The target is a bacterial head-tail adaptor protein.

Target sequence: MLRSGDLNKLIDIQAQTKASDSMGGFTTTWTTLAANVAAAIWDATSNERNQANATTLIITHRVRIRYRSIFRSAWRLKFGNRYFSIVSVVNPGEKNEYLDLFCKEAA

Starting binder, a nanobody numbered sequentially like the target rather than by an antibody scheme: QVQLVESGGGLVQPGGSLRLSCAASGFALSGYLVGWYRQAPGKQRELVARFLGDISLSYADSVKGRFTISGDNAKNTVYLQMNSLKPEDTAVYYCNALIDDEDDPGVLEEYWGQGTQVTVSS

Modelled complex:
Amino acid sequence: MLRSGDLNKLIDIQAQTKASDSMGGFTTTWTTLAANVAAAIWDATSNERNQANATTLIITHRVRIRYRSIFRSAWRLKFGNRYFSIVSVVNPGEKNEYLDLFCKEAA
Amino acid sequence: QVQLVESGGGLVQPGGSLRLSCAASGFALSGYLVGWYRQAPGKQRELVARFLGDISLSYADSVKGRFTISGDNAKNTVYLQMNSLKPEDTAVYYCNALIDDEDDPGVLEEYWGQGTQVTVSS
């Protein structure tokens, strides 16, 4: 059972956005969709790394947040000055209680 | 074609309330990010509240506990209920939508309404 005290880190959820500039072109930026989202952050286990490597994916961390009906793998997480790209999104047991985000930390 | 039309702004005394509406067309609110930003004279536009589906995602610290974002999917409309208004809430309020970009998977295209003025003054 995951209690609210177990989510003891604060992260921002961000998406890339594209907007017209005044010069007829486009700019892209990372836009914060939600700030100060409670999360738990763990280093990836050996099994998680091994399974990802078999598909040429790299996983460094697992991040857990409360369930959200929409979360897209193209979004990223910001934890202080650290950034995590999303490799996969899992709803454990299809229970709609939490999301597990398997992530690669940017260098 | 995506369109966002704000309404409900006006002049109000400190402590008063207003409800802003953002009527959306060209997309269904239930699947996309919609929010309210505000811009006071001489200041940068700031995020006030953001909504995704049936869940509020974020509120600016300065409005937490006073403002509530909500939606009505049947009317394709997002609301901002503003209570206990203060002079520093004076700004143009803009509706914002982030919609999937057709050409770049994973990138969102940003759309804005024209804005509605809120003035809090005695």

Every structure and change in binding described here is predicted, not measured.

The first variant changes Gly106 to Asp and Glu110 to Pro, both in the binder's CDR3 loop. When you put these in, predicted affinity for the target rises. Gly106 only grazes target Gln16 and Ala74, whereas Asp106 rests against Ala74. Pro110 settles against target Lys18, which Glu110 hardly reaches. Binder Glu109 also comes to lie against Lys18, and binder Val107 meets target Thr28, although binder Asp104 loses its salt bridge to Lys18. Proline restricts the backbone and may steady the loop, but this variant cannot separate the two replacements. Both are carried forward into the parent sequence, the design on which new variants are built.

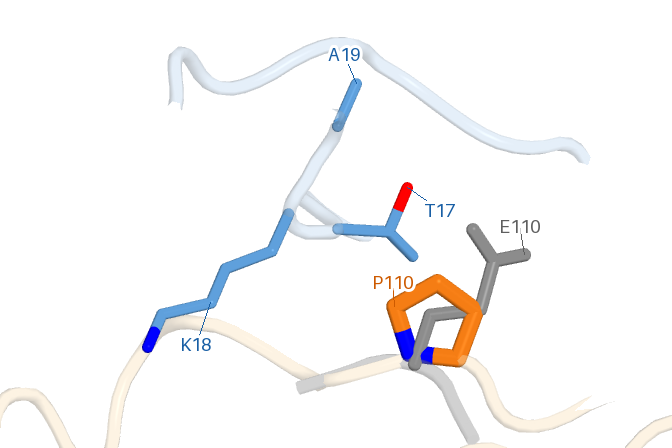
Glu110 to Pro beside target Thr17, Lys18 and Ala19, with the old side chain in gray, the new one in orange and target residues in blue. Dashes in these pictures mark polar contacts in a single prediction; some don't hold up in repeat predictions, and the text doesn't count them.

The next variant combines Leu57 to Ile in CDR2 with Asp106 to His and Pro110 to Ser in CDR3. The change hurts predicted binding, so it is dropped. His106 still sits against target Ala74, but Ser110 only skims target Lys18, and Ile57 loses leucine's faint contact with target Ala34 and Arg68. Binder Asp54 gains a hydrogen bond to target Ser69, while binder Arg50 loses one to the backbone of target Thr32. Removing the proline is one plausible cost among several.

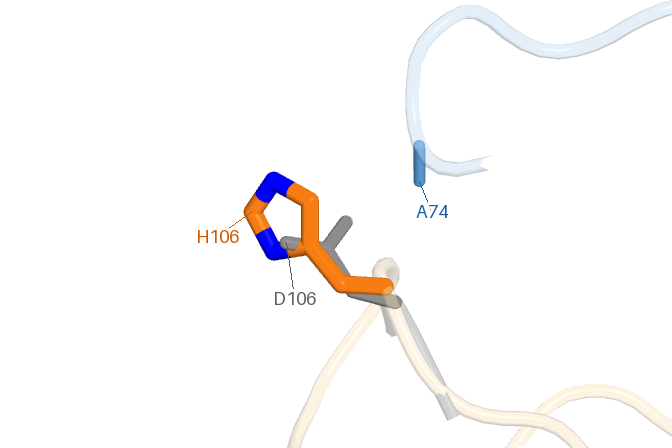
Asp106 to His beside target Ala74.

For Leu52 to Phe, in CDR2, predicted affinity is essentially unaltered. Both side chains lie against target Ile70, so the aromatic ring appears to exchange one hydrophobic contact for a similar one in this setting. The parent sequence keeps Leu52.

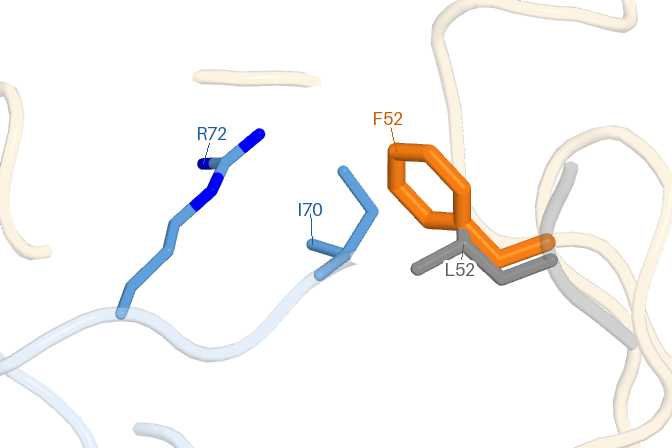
Leu52 to Phe near target Ile70 and Arg72.

Leu98 to Ile together with Leu108 to Gly, both in CDR3, is likely very detrimental to binding relative to the parent sequence, and neither is kept. Position 98 still contacts target Thr17, and position 108 retains its backbone hydrogen bonds to Gln16 and Lys18 on a target strand. The losses appear elsewhere: binder Arg50 and Ser58 lose hydrogen bonds to the backbone of target Leu33 and Ala35, respectively, and binder Glu109 leaves Lys18. Glycine may loosen the loop and shift the binder, though Ile98 could also contribute.

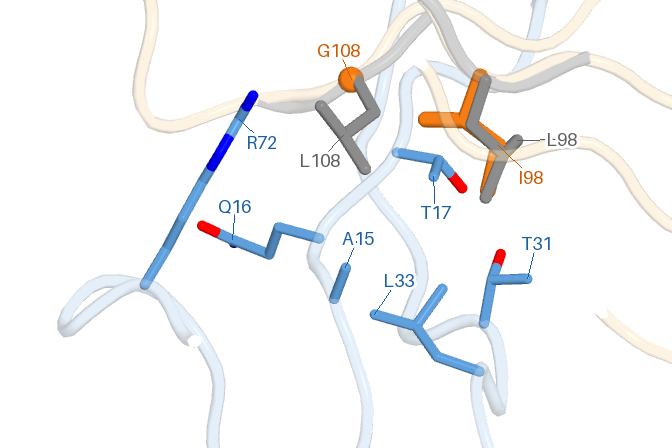
Leu108 to Gly and Leu98 to Ile, with target residues including Ala15, Gln16 and Thr17.

Relative to the parent sequence, Ser58 to Thr in CDR2 with Asp106 to Ser in CDR3 seems to leave modelled complex formation unaffected. Threonine, which has a hydroxyl like serine, preserves the contact with target Ala34 and the hydrogen bond to the backbone of target Ala35. Ser106 only brushes target Gln16 and Ala74, suggesting that aspartate's closer fit against Ala74 is worth little. Neither replacement is adopted.

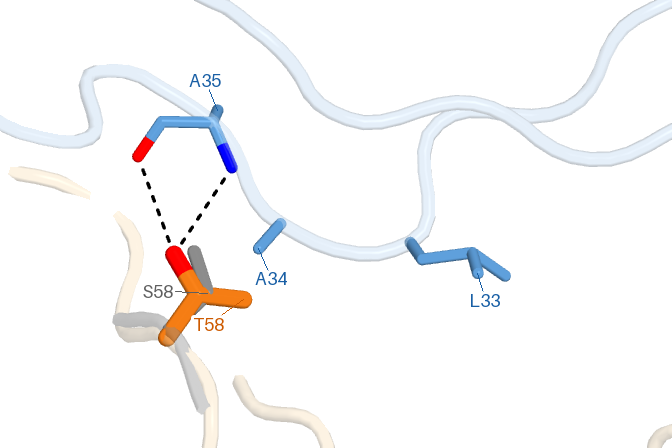
Ser58 to Thr beside target Leu33, Ala34 and Ala35.

When you put Leu108 to Ile and Glu109 to Leu into CDR3, predicted affinity falls sharply. In the parent sequence, Leu108 pairs its backbone with target Gln16 and Lys18, and Glu109 lies against Lys18. The variant cannot be placed reliably on the target, so there are no new contacts to interpret. Isoleucine branches next to the backbone, and leucine at 109 removes a negative charge beside a lysine; either might matter. The parent sequence stands.

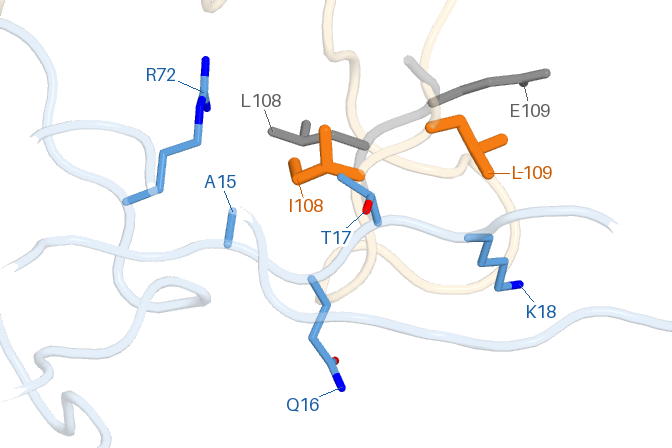
Leu108 to Ile and Glu109 to Leu, with target Ala15 through Lys18 and Arg72.

The Asp100 to Arg change, in CDR3, is predicted to be about neutral for binding and is not kept. Asp100 forms a salt bridge with target Arg72, and the replacement puts a positive charge near that same arginine. You might expect a penalty, and the contacts do not explain its absence. Perhaps water screens these charges enough that the pairing contributes little.

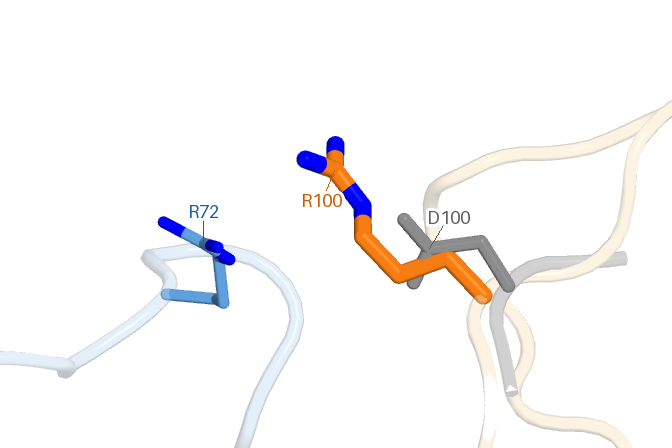
Asp100 to Arg beside target Arg72.

With Leu57 to Tyr, in CDR2, predicted affinity is improved. Leucine scarcely reaches target Ala34 and Arg68, whereas tyrosine lies against target Leu33, Ala34, Arg68 and Trp75 and makes a backbone hydrogen bond with Arg68. Binder Ser58 meanwhile moves its hydrogen bond from the backbone of target Ala35 to that of target Leu33. The broad ring probably covers a largely hydrophobic patch that leucine leaves open. As the only replacement here, Tyr57 earns the credit, and it joins the parent sequence.

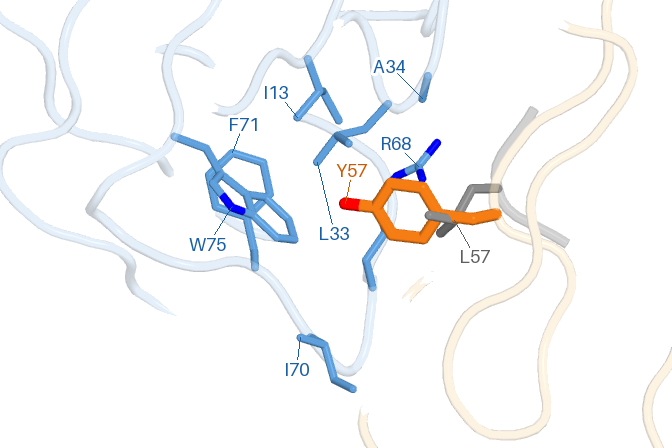
Leu57 to Tyr among target residues including Leu33, Ala34, Arg68 and Trp75.

Asp101 to Phe with Leu108 to Ile, both in CDR3, is expected to be strongly detrimental to binding relative to the parent sequence. Phe101 touches target Lys18 and Phe26 but cannot make aspartate's salt bridge to Lys18, although binder Glu109 now forms one. Ile108 keeps the backbone pairing and adds contact with target Ala15 and Thr17, while binder Leu98 comes away from Thr17. The lost charge or a rearrangement around Ile108 may outweigh the new contacts. Both replacements are discarded.

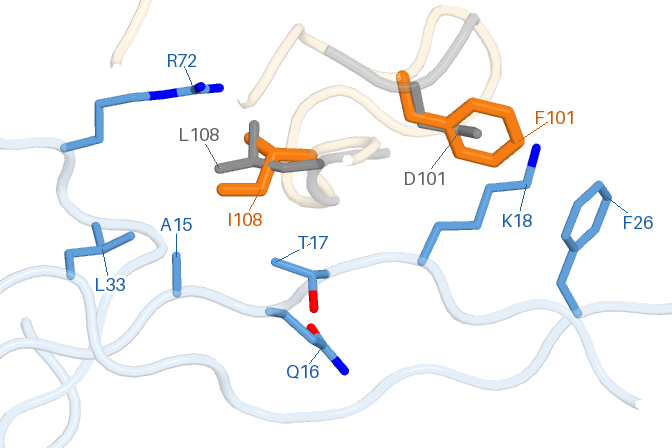
Leu108 to Ile and Asp101 to Phe, with target residues including Ala15, Thr17, Lys18 and Phe26.

Another variant takes Ser58 to Leu in CDR2, along with Asp101 to Val and Leu108 to Ile in CDR3. Relative to the parent sequence, it seems to strongly disfavor modelled complex formation, and it is set aside. No dependable bound arrangement emerges. Valine cannot reproduce Asp101's salt bridge to target Lys18, and leucine lacks the hydroxyl of Ser58, which bonds to the backbone of target Leu33. Ile108 again accompanies a large loss, which makes it a suspect, though it has not been tried alone.

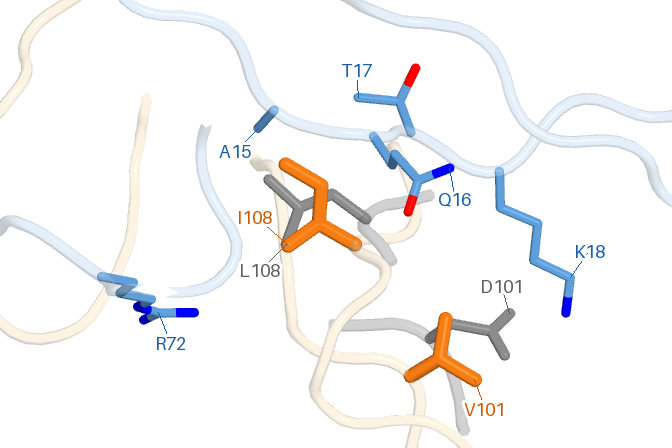
Leu108 to Ile and Asp101 to Val, with target Ala15 through Lys18 and Arg72.

When you put Ser58 to Gly into CDR2, predicted affinity holds. The hydrogen bond to target Leu33 disappears and contact with target Ala34 fades, while the binder's own Leu33, in CDR1, gains contact with target Trp75. Either the serine contributes little or the new contact compensates. Ser58 stays in the parent sequence.

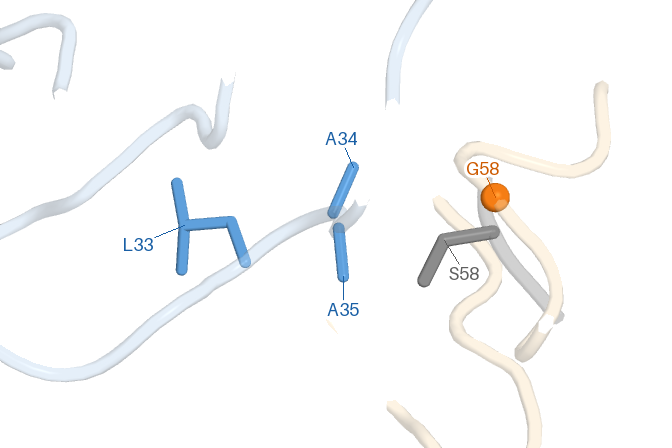
Ser58 to Gly beside target Leu33, Ala34 and Ala35.

The Leu108 to Ser change, in CDR3, hurts predicted binding and is not carried forward. The backbone hydrogen bonds to target Gln16 and Lys18 survive, but neighboring binder Val107 loses contact with Lys18. This variant isolates position 108 and indicates that its side chain matters even when the backbone pairing is intact. Leucine's hydrophobic bulk may seat the loop in a way that a small polar residue cannot.

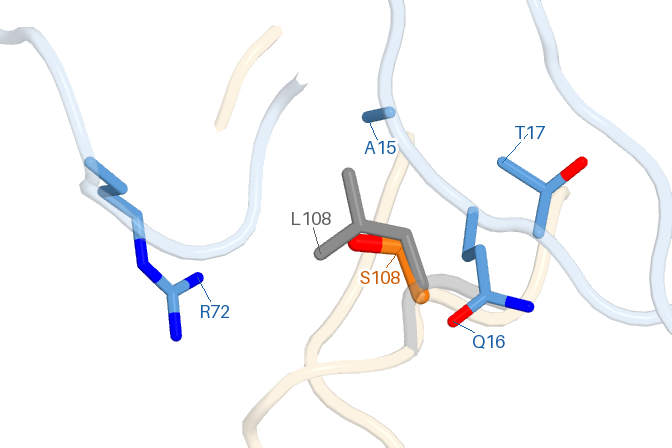
Leu108 to Ser near target Ala15, Gln16, Thr17 and Arg72.

For Asp106 to Gly, which restores the starting residue in CDR3, predicted affinity is about unaltered. Glycine makes only glancing contact with target Gln16 and Ala74, where aspartate rests on Ala74, and binder Glu109 slips off target Lys18. This points to Pro110 as the likelier source of the first variant's gain, although Tyr57 has since changed the background. The parent sequence retains Asp106.

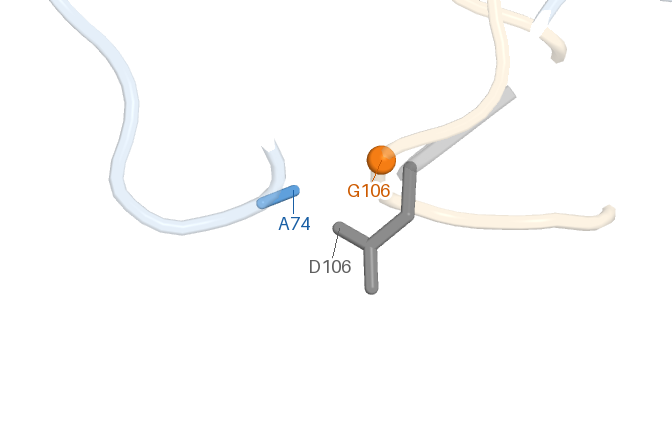
Asp106 to Gly beside target Ala74.

The combination of Leu29 to Ile in CDR1, Leu52 to Phe in CDR2 and Asp100 to Glu in CDR3 is predicted to be beneficial for binding relative to the parent sequence, and all three are adopted. Position 29 has no lasting target contact before or after, and Glu100 preserves the salt bridge to target Arg72. Position 52 moves from target Ile70 onto Leu33, Ala34 and Trp75, adding a backbone hydrogen bond with target Ser69. Binder Leu33 now meets target Ile70 and Trp75, and binder Ile55 meets target Tyr67. In exchange, binder Tyr57 leaves target Arg68, and binder Arg50 and Ser58 lose hydrogen bonds to target Thr32 and Leu33, respectively.

Better hydrophobic coverage may explain the gain. However, Phe52 is neutral when tried alone in an earlier parent sequence, so any benefit it brings may depend on Tyr57 or the accompanying replacements.

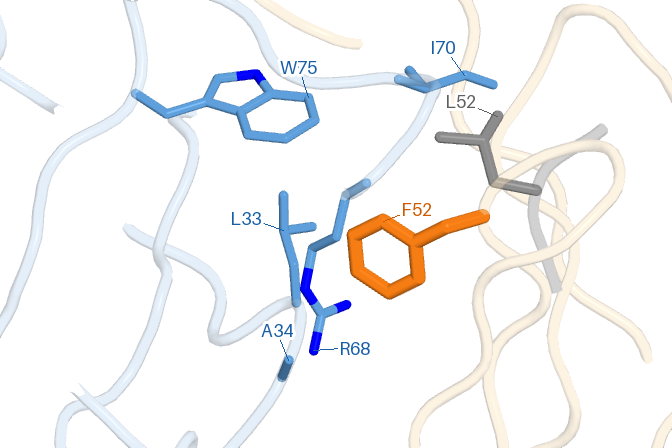
Leu52 to Phe among target Leu33, Ala34, Arg68, Ile70 and Trp75.

Relative to the parent sequence, Ser56 to Thr in CDR2 with Asp106 to Glu and Leu108 to Phe in CDR3 seems to disfavor modelled complex formation, so none is kept. Glu106 stays against target Ala74. Phe108 retains the backbone pairing and the contact with target Ala15, and reaches further to Thr17 and Trp75. Binder Arg50 regains its bond to target Thr32, but Thr56 loses serine's contact with target Arg68, and binder Ile55 leaves target Tyr67. Either the branched threonine or the larger ring could be displacing CDR2.

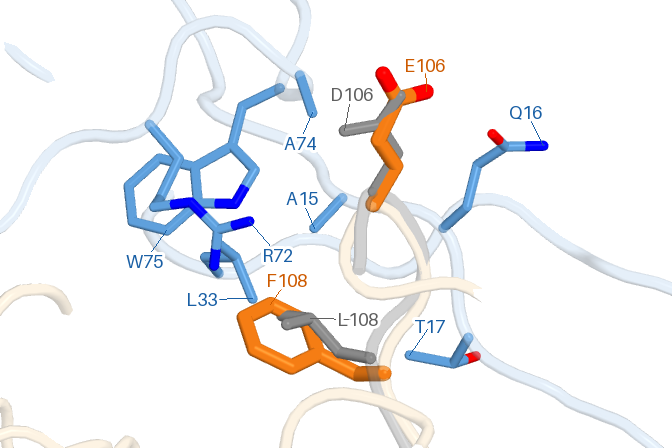
Leu108 to Phe and Asp106 to Glu, with target residues including Ala15, Thr17, Ala74 and Trp75.

When you put Leu33 to Phe in CDR1 and Phe52 to Trp in CDR2 into the binder, predicted affinity falls steeply, and the parent sequence stands. Phe33 keeps target Leu33 and Trp75 but trades Ile70 for Ala34. Trp52 stays on target Trp75 but shifts from Leu33 and Ala34 to Ile13, Arg68 and Phe71, losing the hydrogen bond to Ser69. Binder Arg50 and Ile55 switch partners, and binder Ser56 leaves target Arg68. Enlarging both side chains probably overfills their shared patch, though neither can be blamed individually.

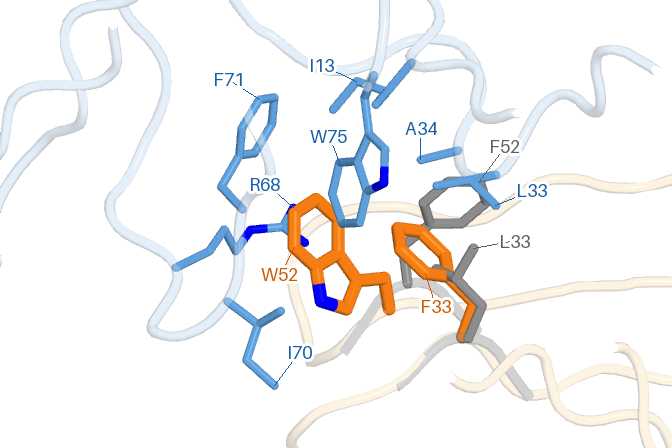
Phe52 to Trp and Leu33 to Phe, with the old binder laid onto the new pose, near target residues including Leu33, Ile70, Phe71 and Trp75.

The best design overall carries Leu29 to Ile, Leu52 to Phe, Leu57 to Tyr, Asp100 to Glu, Gly106 to Asp and Glu110 to Pro. It is predicted to bind far better than the starting binder, with a confidently modelled interface.

Final sequence: QVQLVESGGGLVQPGGSLRLSCAASGFAISGYLVGWYRQAPGKQRELVARFFGDISYSYADSVKGRFTISGDNAKNTVYLQMNSLKPEDTAVYYCNALIEDEDDPDVLEPYWGQGTQVTVSS

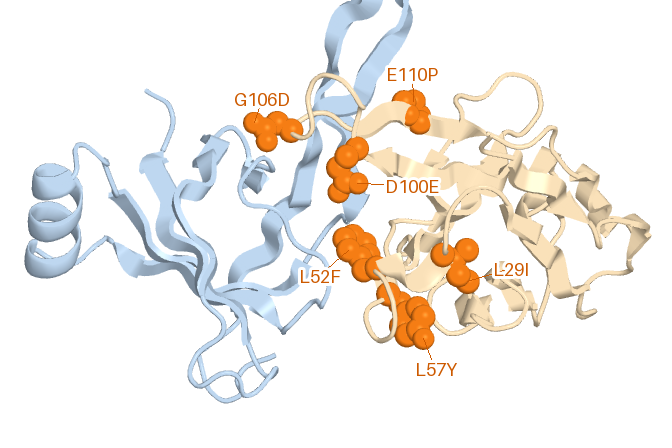
The whole final complex, with the target in pale blue, the binder in pale orange and side chains that differ from the start as orange spheres.

The predictions favor a binder that engages two areas of this target. Along the target strand from Ala15 to Lys18, they favor backbone pairing through a leucine at binder position 108, with hydrophobic Val107 beside it and Pro110, Asp101 and Glu109 gathered around target Lys18. The acidic residues seem worth keeping, although they are only ever replaced together with Leu108.

On the target patch formed by Leu33, Ala34, Ile70 and Trp75, the predictions favor fitted hydrophobic side chains: leucine at binder position 33 and, in the final setting, phenylalanine at 52, with binder Arg50 bonding to the target backbone alongside. Tyrosine at 57 helps when introduced, although it is not among the final design's steady contacts. Binder positions 58, 100 and 106 are more forgiving, tolerating small residues at 58 and 106 and even a charge reversal at 100.

The predictions argue against replacing Leu108, since every variant that does so fares worse, and against enlarging binder positions 33 and 52 together.